User: The target is UPF0225 protein E2I14_16750.

Target sequence: MAKSNQALDCPCGTGKKFEQCCGVYLSGQELAPNALALMRSRYTAYVMEDQAYLQKTWHASTRPAVQLDQQESCKWLGLTIVAQQQDAQHGTVEFIAKYKVNGRAQRLHEKSNFVLEDGAWLYVDGVFPDQ

Starting nanobody, numbered sequentially: DVQLVESGGGLVQPGGSLRLSCAASGRTDSINVMGWFRQAPGKEREFVVAISRSGSTYDAVSLEGRFTISRDNAKNTVYLQINSLRPEDTAVYYCASSPLPLFLFASGRYPQLYWGQGTLVTVSS

Modelled complex:
Amino acid sequence: MAKSNQALDCPCGTGKKFEQCCGVYLSGQELAPNALALMRSRYTAYVMEDQAYLQKTWHASTRPAVQLDQQESCKWLGLTIVAQQQDAQHGTVEFIAKYKVNGRAQRLHEKSNFVLEDGAWLYVDGVFPDQ
Amino acid sequence: DVQLVESGGGLVQPGGSLRLSCAASGRTDSINVMGWFRQAPGKEREFVVAISRSGSTYDAVSLEGRFTISRDNAKNTVYLQINSLRPEDTAVYYCASSPLPLFLFASGRYPQLYWGQGTLVTVSS
């Protein structure tokens, strides 16, 4: 599996290097230990275009069953965590992710739901506070 | 806002083909992705296929390549060619558009999607 330069700062914004942050989750070396770590790792997977990780960490009840013929260019501009809550088996993470596609800057503001199943945190769905 | 008008639905026999159209109007400069969802009687709406402004496509695996999308930029229109139609393809087909990246579009859950009113495709023997 091809990897980015692991000496770079992690795209998720923790201030840690990639190989010591989301890289351990994307490589499969470790599972994300909580909803926030999973959310950050999924953002990093979007930046790194790691579709396998995104599919693997998406709850089957809501995961699109799709085939991608070619990659679309999208530039991720940053992630801001607004709030988080978690108990033993459920979590929420509210975030703002900024991105650019076709020369247009956009923002995604979502309060995402996560569940712990069989030892693995999974993204389920979310609501959109700006709406 | 963006307005979407689907056309081309109708009654077809199994094994036949049909071409759906979706024309966008209004604030079309914001559109990145256009695509199709469908809803069969008694089922949830499901993703079919989408195409980005750059020409990248994203297809539902279950449709086995029988659905082909294309885009006419001069007319702000996308087309869905449906081949080898089966009774289980009977559904209302909805066009949708969005400023979102292609891979976020397919979930159908984001509020940045604009929806057409749908066109009925009926496949009957």
């Amino acid at each position: 599996m091809a990897k980015s330069n692991q000496a770079l700062d992690c795209p998720c914004g923790t201030g840690k290097k990639f190989e010591q942050c989301c890289g351990v989750y994307l490589s499969g070396q470790e599972l994300a230990p909580n909803a926030l770590a999973l959310m950050r790792s999924r953002y990093t997977a979007y930046v790194m275009e790691d579709q396998a990780y995104l599919q693997k960490t998406w709850h089957a009840s809501t995961r699109p069953a799709v085939q991608l013929d070619q990659q679309e260019s999208c530039k991720w501009l940053g992630l801001t965590i607004v709030a988080q809550q978690q108990d033993a088996q459920h979590g929420t993470v509210e975030f703002i992710a900024k991105y650019k596609v076709n020369g247009r800057a956009q923002r995604l503001h979502e309060k995402s739901n996560f569940v712990l199943e069989d030892g693995a945190w999974l993204y389920v769905d979310g609501v959109f506070p700006d709406q | 806002d963006v307005q979407l008008v689907e056309s081309g639905g109708g009654l077809v026999q199994p094994g036949g083909s049909l071409r759906l159209s979706c024309a966008a109007s209004g604030r079309t400069d914001s559109i990145n992705v256009m695509g199709w969802f469908r809803q069969a009687p008694g089922k949830e709406r499901e993703f079919v296929v989408a195409i980005s402004r750059s020409g990248s496509t994203y297809d539902a695996v279950s449709l086995e390549g029988r659905f082909t999308i294309s885009r006419d930029n001069a007319k702000n229109t996308v087309y869905l060619q449906i081949n080898s139609l089966r009774p289980e393809d009977t559904a209302v087909y909805y066009c949708a558009s969005s400023p979102l990246p292609l891979f976020l579009f397919a979930s159908g859950r984001y509020p940045q999607l604009y929806w057409g009113q749908g066109t009925l495709v009926t496949v009957s023997s």

Reply: Every structure and every effect on binding described here is computed, not measured.

User: What does G55R/T57S/P101E do to the nanobody?

Reply: It is predicted to weaken binding sharply, leaving no reliable pose. In the starting design, CDR2's Gly55 grazes target Gln70 and Thr57 hydrogen-bonds to target Asp69, while CDR3's Pro101 rests against target Cys74 and Tyr99. A charge may suit that last, largely nonpolar spot poorly, but the three effects cannot be separated.

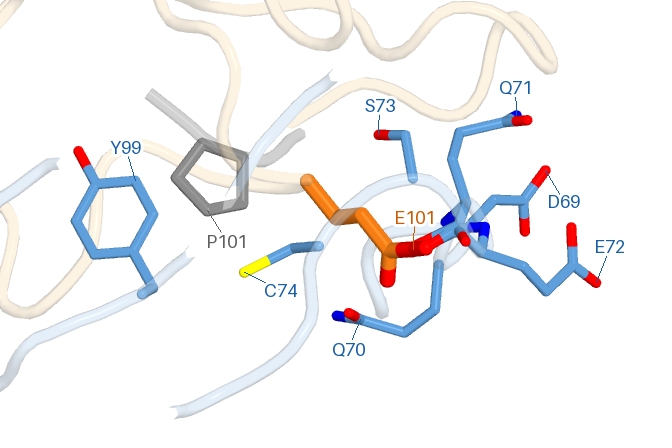
P101E near target Cys74 and Tyr99, with the old side chain gray, the new one orange and target residues blue. Throughout, dashed lines are the polar contacts of just the one model drawn; the text goes by what most predictions agree on, which may be fewer bonds.

User: And D29A/V33A/Y58S?

Reply: This mutant is predicted to strengthen binding and becomes the current lead. In CDR1, Ala29 replaces a salt bridge to target Arg104 with a backbone hydrogen bond, and position 33 has no steady contact either way. In CDR2, Tyr58 lay along target Val66, Gln67 and Leu68; serine keeps the Leu68 contact and hydrogen-bonds to the Gln67 backbone. Which mutation helps is unclear.

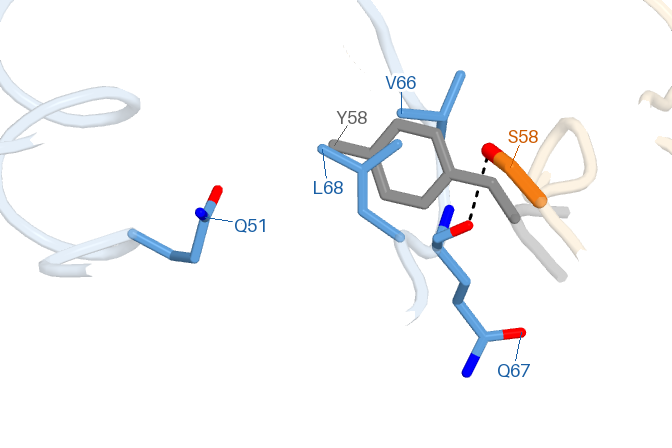
Y58S beside target Val66, Gln67 and Leu68.

User: What about S56E on that lead?

Reply: Predicted binding is essentially unchanged, so the lead keeps Ser56. This CDR2 serine touches target Asp69, whereas glutamate lies against Gln70 and Glu72. The acidic neighbors might offset any benefit from the longer side chain.

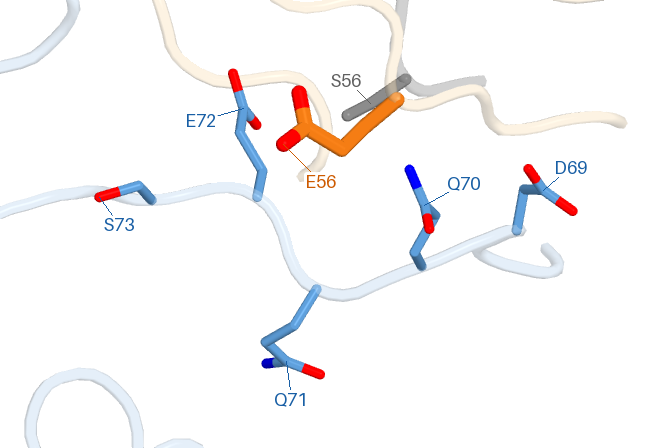
S56E by target Asp69, Gln70 and Glu72.

User: How does P99Q/A106G/Y110R fare?

Reply: Binding is predicted to weaken greatly, and no dependable pose emerges. In the lead's CDR3, Pro99 meets target Gln106, Ala106 brushes Val66, and Tyr110 sits against Leu108 and Phe128. Losing an aromatic ring on that hydrophobic pair could be costly, as could loosening the loop with the other two mutations.

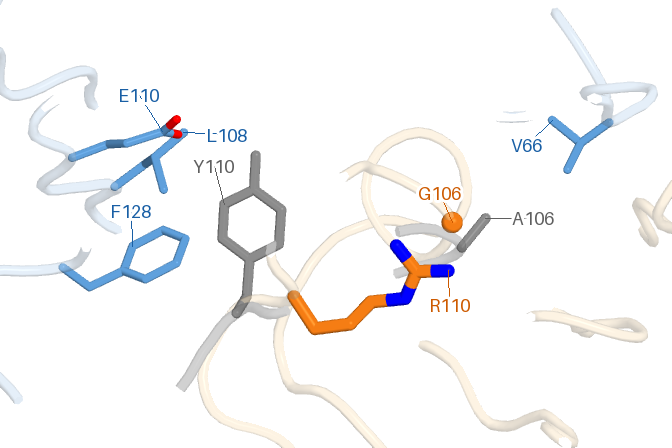
Y110R and A106G laid onto the earlier design's pose, near target Val66, Leu108 and Phe128.

User: What happens with F103I?

Reply: It is predicted to strengthen binding, making this the current lead. CDR3's Phe103 touched target Tyr46, Leu68, Cys74 and Trp76. Isoleucine retains only Tyr46 and Leu68, while binder Ser56 picks up a contact with target Glu72. A compact, branched hydrophobic side chain may fit this patch more comfortably, even though it reaches less of it.

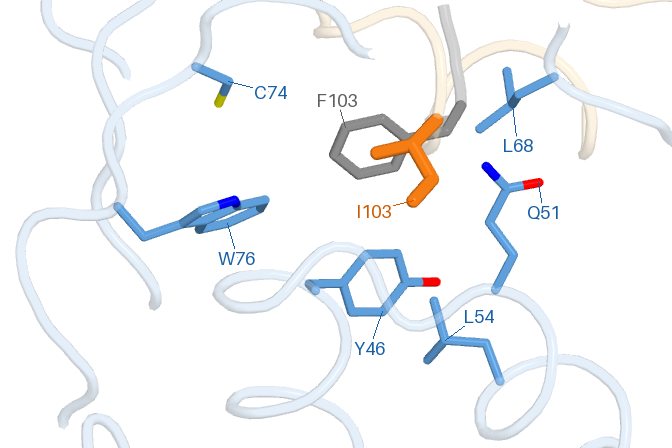
F103I among target Tyr46, Leu68, Cys74 and Trp76.

User: And next door, L104S?

Reply: A large weakening of binding is predicted, so Leu104 stays. The leucine packs against target Tyr46, which serine hardly reaches. The pose moves, and binder Asn32, Val61 and Pro101 lose contacts with target Asn102, Ala65 and Cys74, respectively. That suggests the leucine helps seat the whole nanobody.

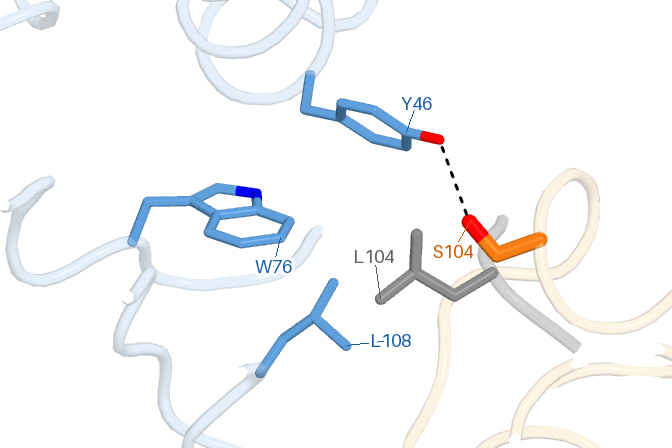
L104S near target Tyr46, Trp76 and Leu108.

User: What does N32T do in CDR1?

Reply: It is predicted to weaken binding substantially and is dropped. Asn32 hydrogen-bonds to target Glu72 and Asn102 and touches Val101; threonine keeps only the Val101 contact. Other contacts come and go, but the likely cause is that threonine lacks the reach and the amide needed to bridge those polar partners.

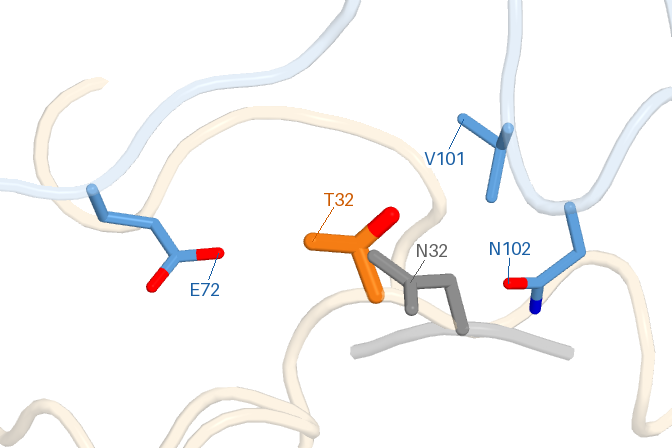
N32T beside target Glu72, Val101 and Asn102.

User: How about P101F?

Reply: This mutation is predicted to weaken binding greatly, so the lead keeps proline. Pro101 sits against target Cys74 and Tyr99, whereas phenylalanine contacts Tyr46, Cys74 and Trp76. The pose shifts, and binder Asn32 loses its hold on target Glu72, Val101 and Asn102. The ring seems to be accommodated at CDR1's expense.

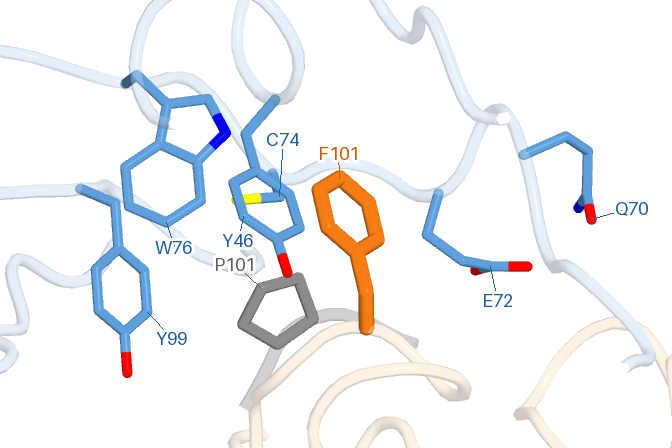
P101F among target Tyr46, Cys74, Trp76 and Tyr99.

User: What is the effect of S30R?

Reply: Predicted binding stays about level, and the lead is unchanged. Serine and arginine at this CDR1 position both just skim target Arg104. Binder Arg109 loses a hydrogen bond to target Tyr123, with little apparent cost.

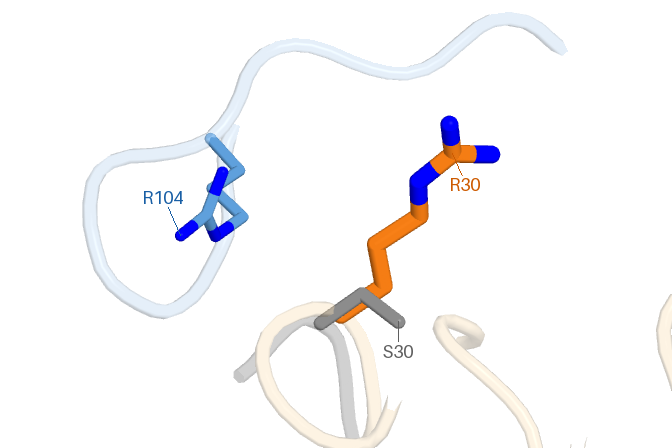
S30R near target Arg104.

User: What about I103T/L104F/P111G?

Reply: The mutant is predicted to weaken binding severely and has no trustworthy pose. It alters three nonpolar CDR3 contacts: Ile103 with target Tyr46 and Leu68, Leu104 with Tyr46, and Pro111 with Phe128 and Gln131. Threonine adds polarity, phenylalanine bulk and glycine flexibility, and any of these could be responsible.

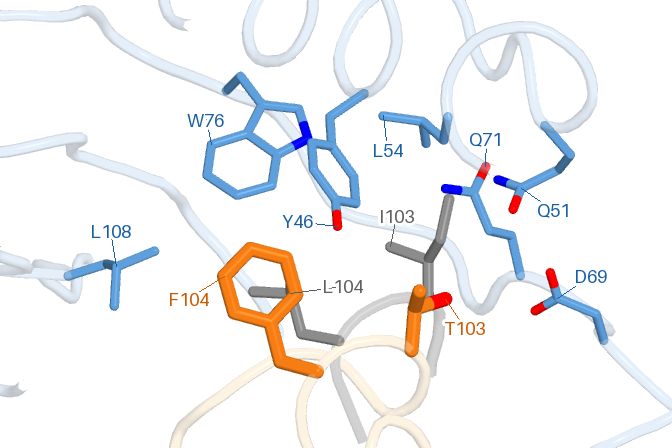
I103T and L104F near target Tyr46 and Trp76.

User: And P99S?

Reply: Serine here is predicted to strengthen binding, giving a new current lead. Binder Pro99 rested on target Gln106. Serine keeps that contact and also touches and hydrogen-bonds to target Tyr99. CDR1 rearranges too: Asn32 gives up its bond to target Asn102, but Ala29 bonds to that residue through its backbone and packs against Arg104, while Ser30 bonds to Gln106. A small hydrogen-bonding residue may let both loops settle better.

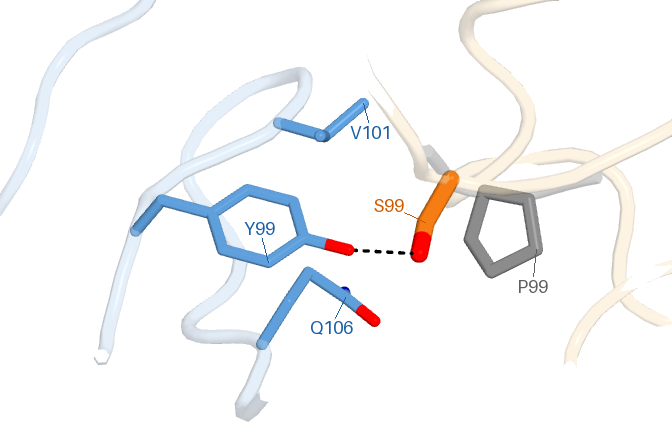
P99S beside target Tyr99, Val101 and Gln106.

User: What does S30R/S107L/P111Y do?

Reply: It is predicted to weaken binding considerably and is set aside. Binder Arg30 trades serine's bond to target Gln106 for one to the Ala105 backbone, and sits near the like charge of Arg104. In CDR3, Leu107 packs against target Trp58 and Pro64, where serine only grazed Pro64, and Tyr111 keeps proline's partners, Phe128 and Gln131. Binder Ala29 loses contacts, and Ser99 its bond to target Tyr99. Repulsion may contribute, though S30R alone was neutral on the previous lead.

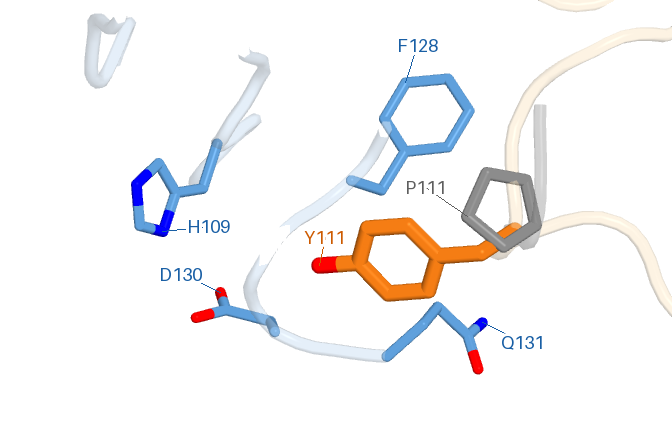
P111Y beside target Phe128 and Gln131.

User: How does S99P/I103F/Q112Y turn out?

Reply: Binding is predicted to weaken drastically, with no credible pose. The mutant undoes two favorable changes, removing binder Ser99's bond to target Tyr99 and replacing Ile103, which in this lead touches target Tyr46 and Trp58. Binder Gln112 only brushes target Arg107 and Leu108. Earlier designs held a pose with both Pro99 and Phe103, so the tyrosine may add harm, but it is not tested alone.

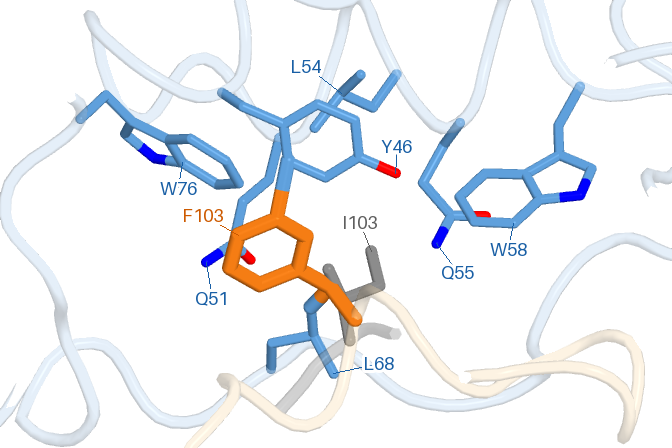
I103F near target Tyr46, Trp58 and Leu68.

User: And S99P/P101L/Y110F?

Reply: This combination is predicted to weaken binding markedly, and the lead stands. Binder Pro99 cannot make serine's bond to target Tyr99. Binder Leu101 adds target Glu72 and Tyr99 to proline's contacts with Cys74 and Trp76, including a backbone bond to Tyr99. Binder Phe110 stays on target Leu108 and Phe128 but lacks the hydroxyl that bonded to Glu110. In CDR1, Ile31 gains contacts as Ala29 and Ser30 lose theirs. The extra packing apparently fails to repay these losses.

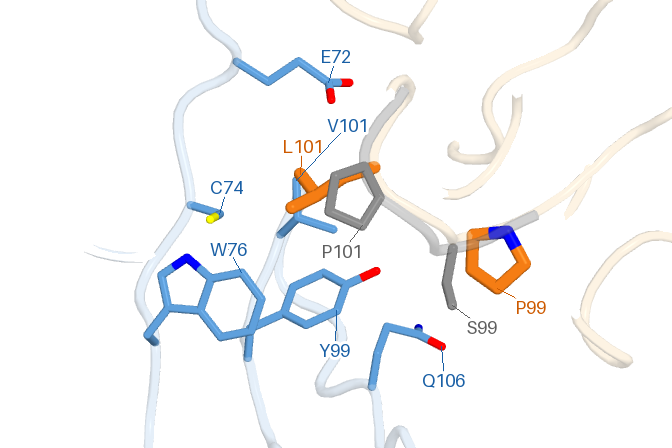
P101L and S99P near target Cys74, Trp76, Tyr99 and Gln106.

User: What about S107K alone?

Reply: It is predicted to weaken binding by a wide margin, so Ser107 remains. The serine barely meets target Pro64, whereas lysine forms a salt bridge with Glu110 and a hydrogen bond with Tyr123. However, the pose shifts, and binder Ala29 and Ser30 lose their contacts with target Asn102, Arg104 and Gln106. The new ion pair may draw the nanobody out of a better arrangement.

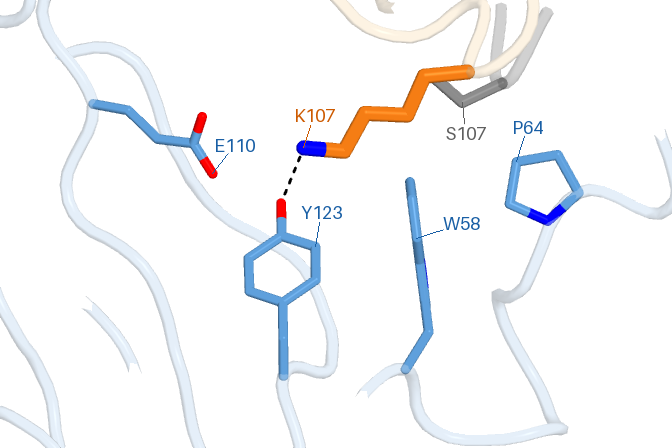
S107K near target Pro64, Glu110 and Tyr123.

User: What does T57A/S58Y/L113D do?

Reply: It is predicted to strengthen binding and takes over as the current lead. Binder Ala57 gives up threonine's bonds to target Asp69 and just grazes Gln70. Binder Ser58 touched only Leu68; the restored tyrosine spans target Val66, Gln67, Leu68 and Gln70 and bonds to the Gln70 backbone. Binder position 113 makes no steady contact before or after.

Elsewhere, binder Asp59 loses its backbone bond to target Gln67, Ser56 gains a bond to the Gln71 backbone, and Ser99 now bonds to Gln106 with its side chain and to Tyr99 with its backbone. The tyrosine's broad coverage is a plausible benefit, but it is not isolated, and Y58S was part of an earlier gain.

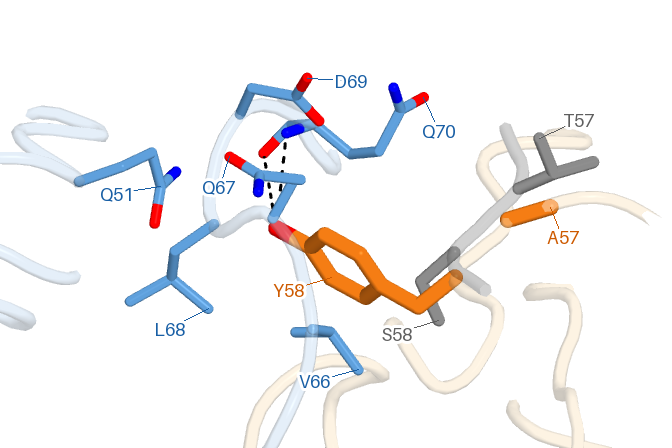
S58Y and T57A along target Val66 to Gln70.

User: Which design is best overall?

Reply: That last mutant, which is predicted to bind far more strongly than the start and has a confidently modelled interface. It carries D29A/V33A/T57A/P99S/F103I/L113D, with position 58 back to tyrosine.

Its sequence is: DVQLVESGGGLVQPGGSLRLSCAASGRTASINAMGWFRQAPGKEREFVVAISRSGSAYDAVSLEGRFTISRDNAKNTVYLQINSLRPEDTAVYYCASSSLPLILFASGRYPQDYWGQGTLVTVSS

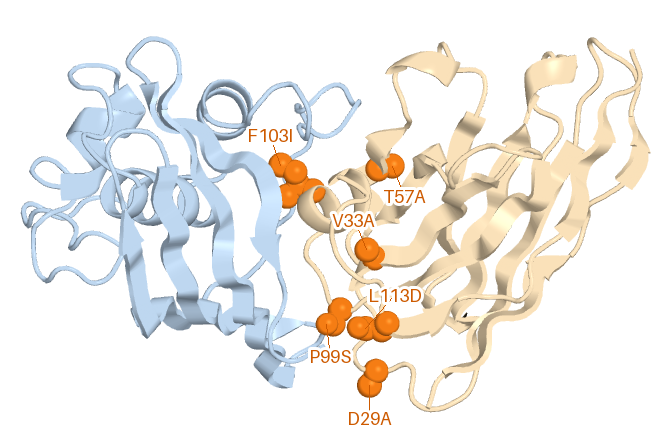
The final complex, with the target pale blue, the binder pale orange and side chains that differ from the start as orange spheres.

User: What does this target want from a binder?

Reply: The predictions favor moderately sized hydrophobic side chains in CDR3: Ile103 against target Tyr46, Trp58 and Leu68, Leu104 on Tyr46, and compact Pro101 by Trp76 and Tyr99. They also favor small, polar Ser99 bonding to target Tyr99 and Gln106, and an amide at binder position 32 for target Glu72.

With less direct evidence, they support binder Tyr110, whose ring covers target Leu108 and Phe128 while its hydroxyl bonds to Glu110 and Tyr123, and Pro111 against Phe128 and Gln131. Binder Tyr58 and framework Phe47 and Val61 line the target loop from Ala65 to Gln70.

The predictions argue against phenylalanine at binder position 101, serine at 104, threonine at 32 and lysine at 107. Above all, they disfavor new local contacts that come at the cost of CDR1's grip on the target.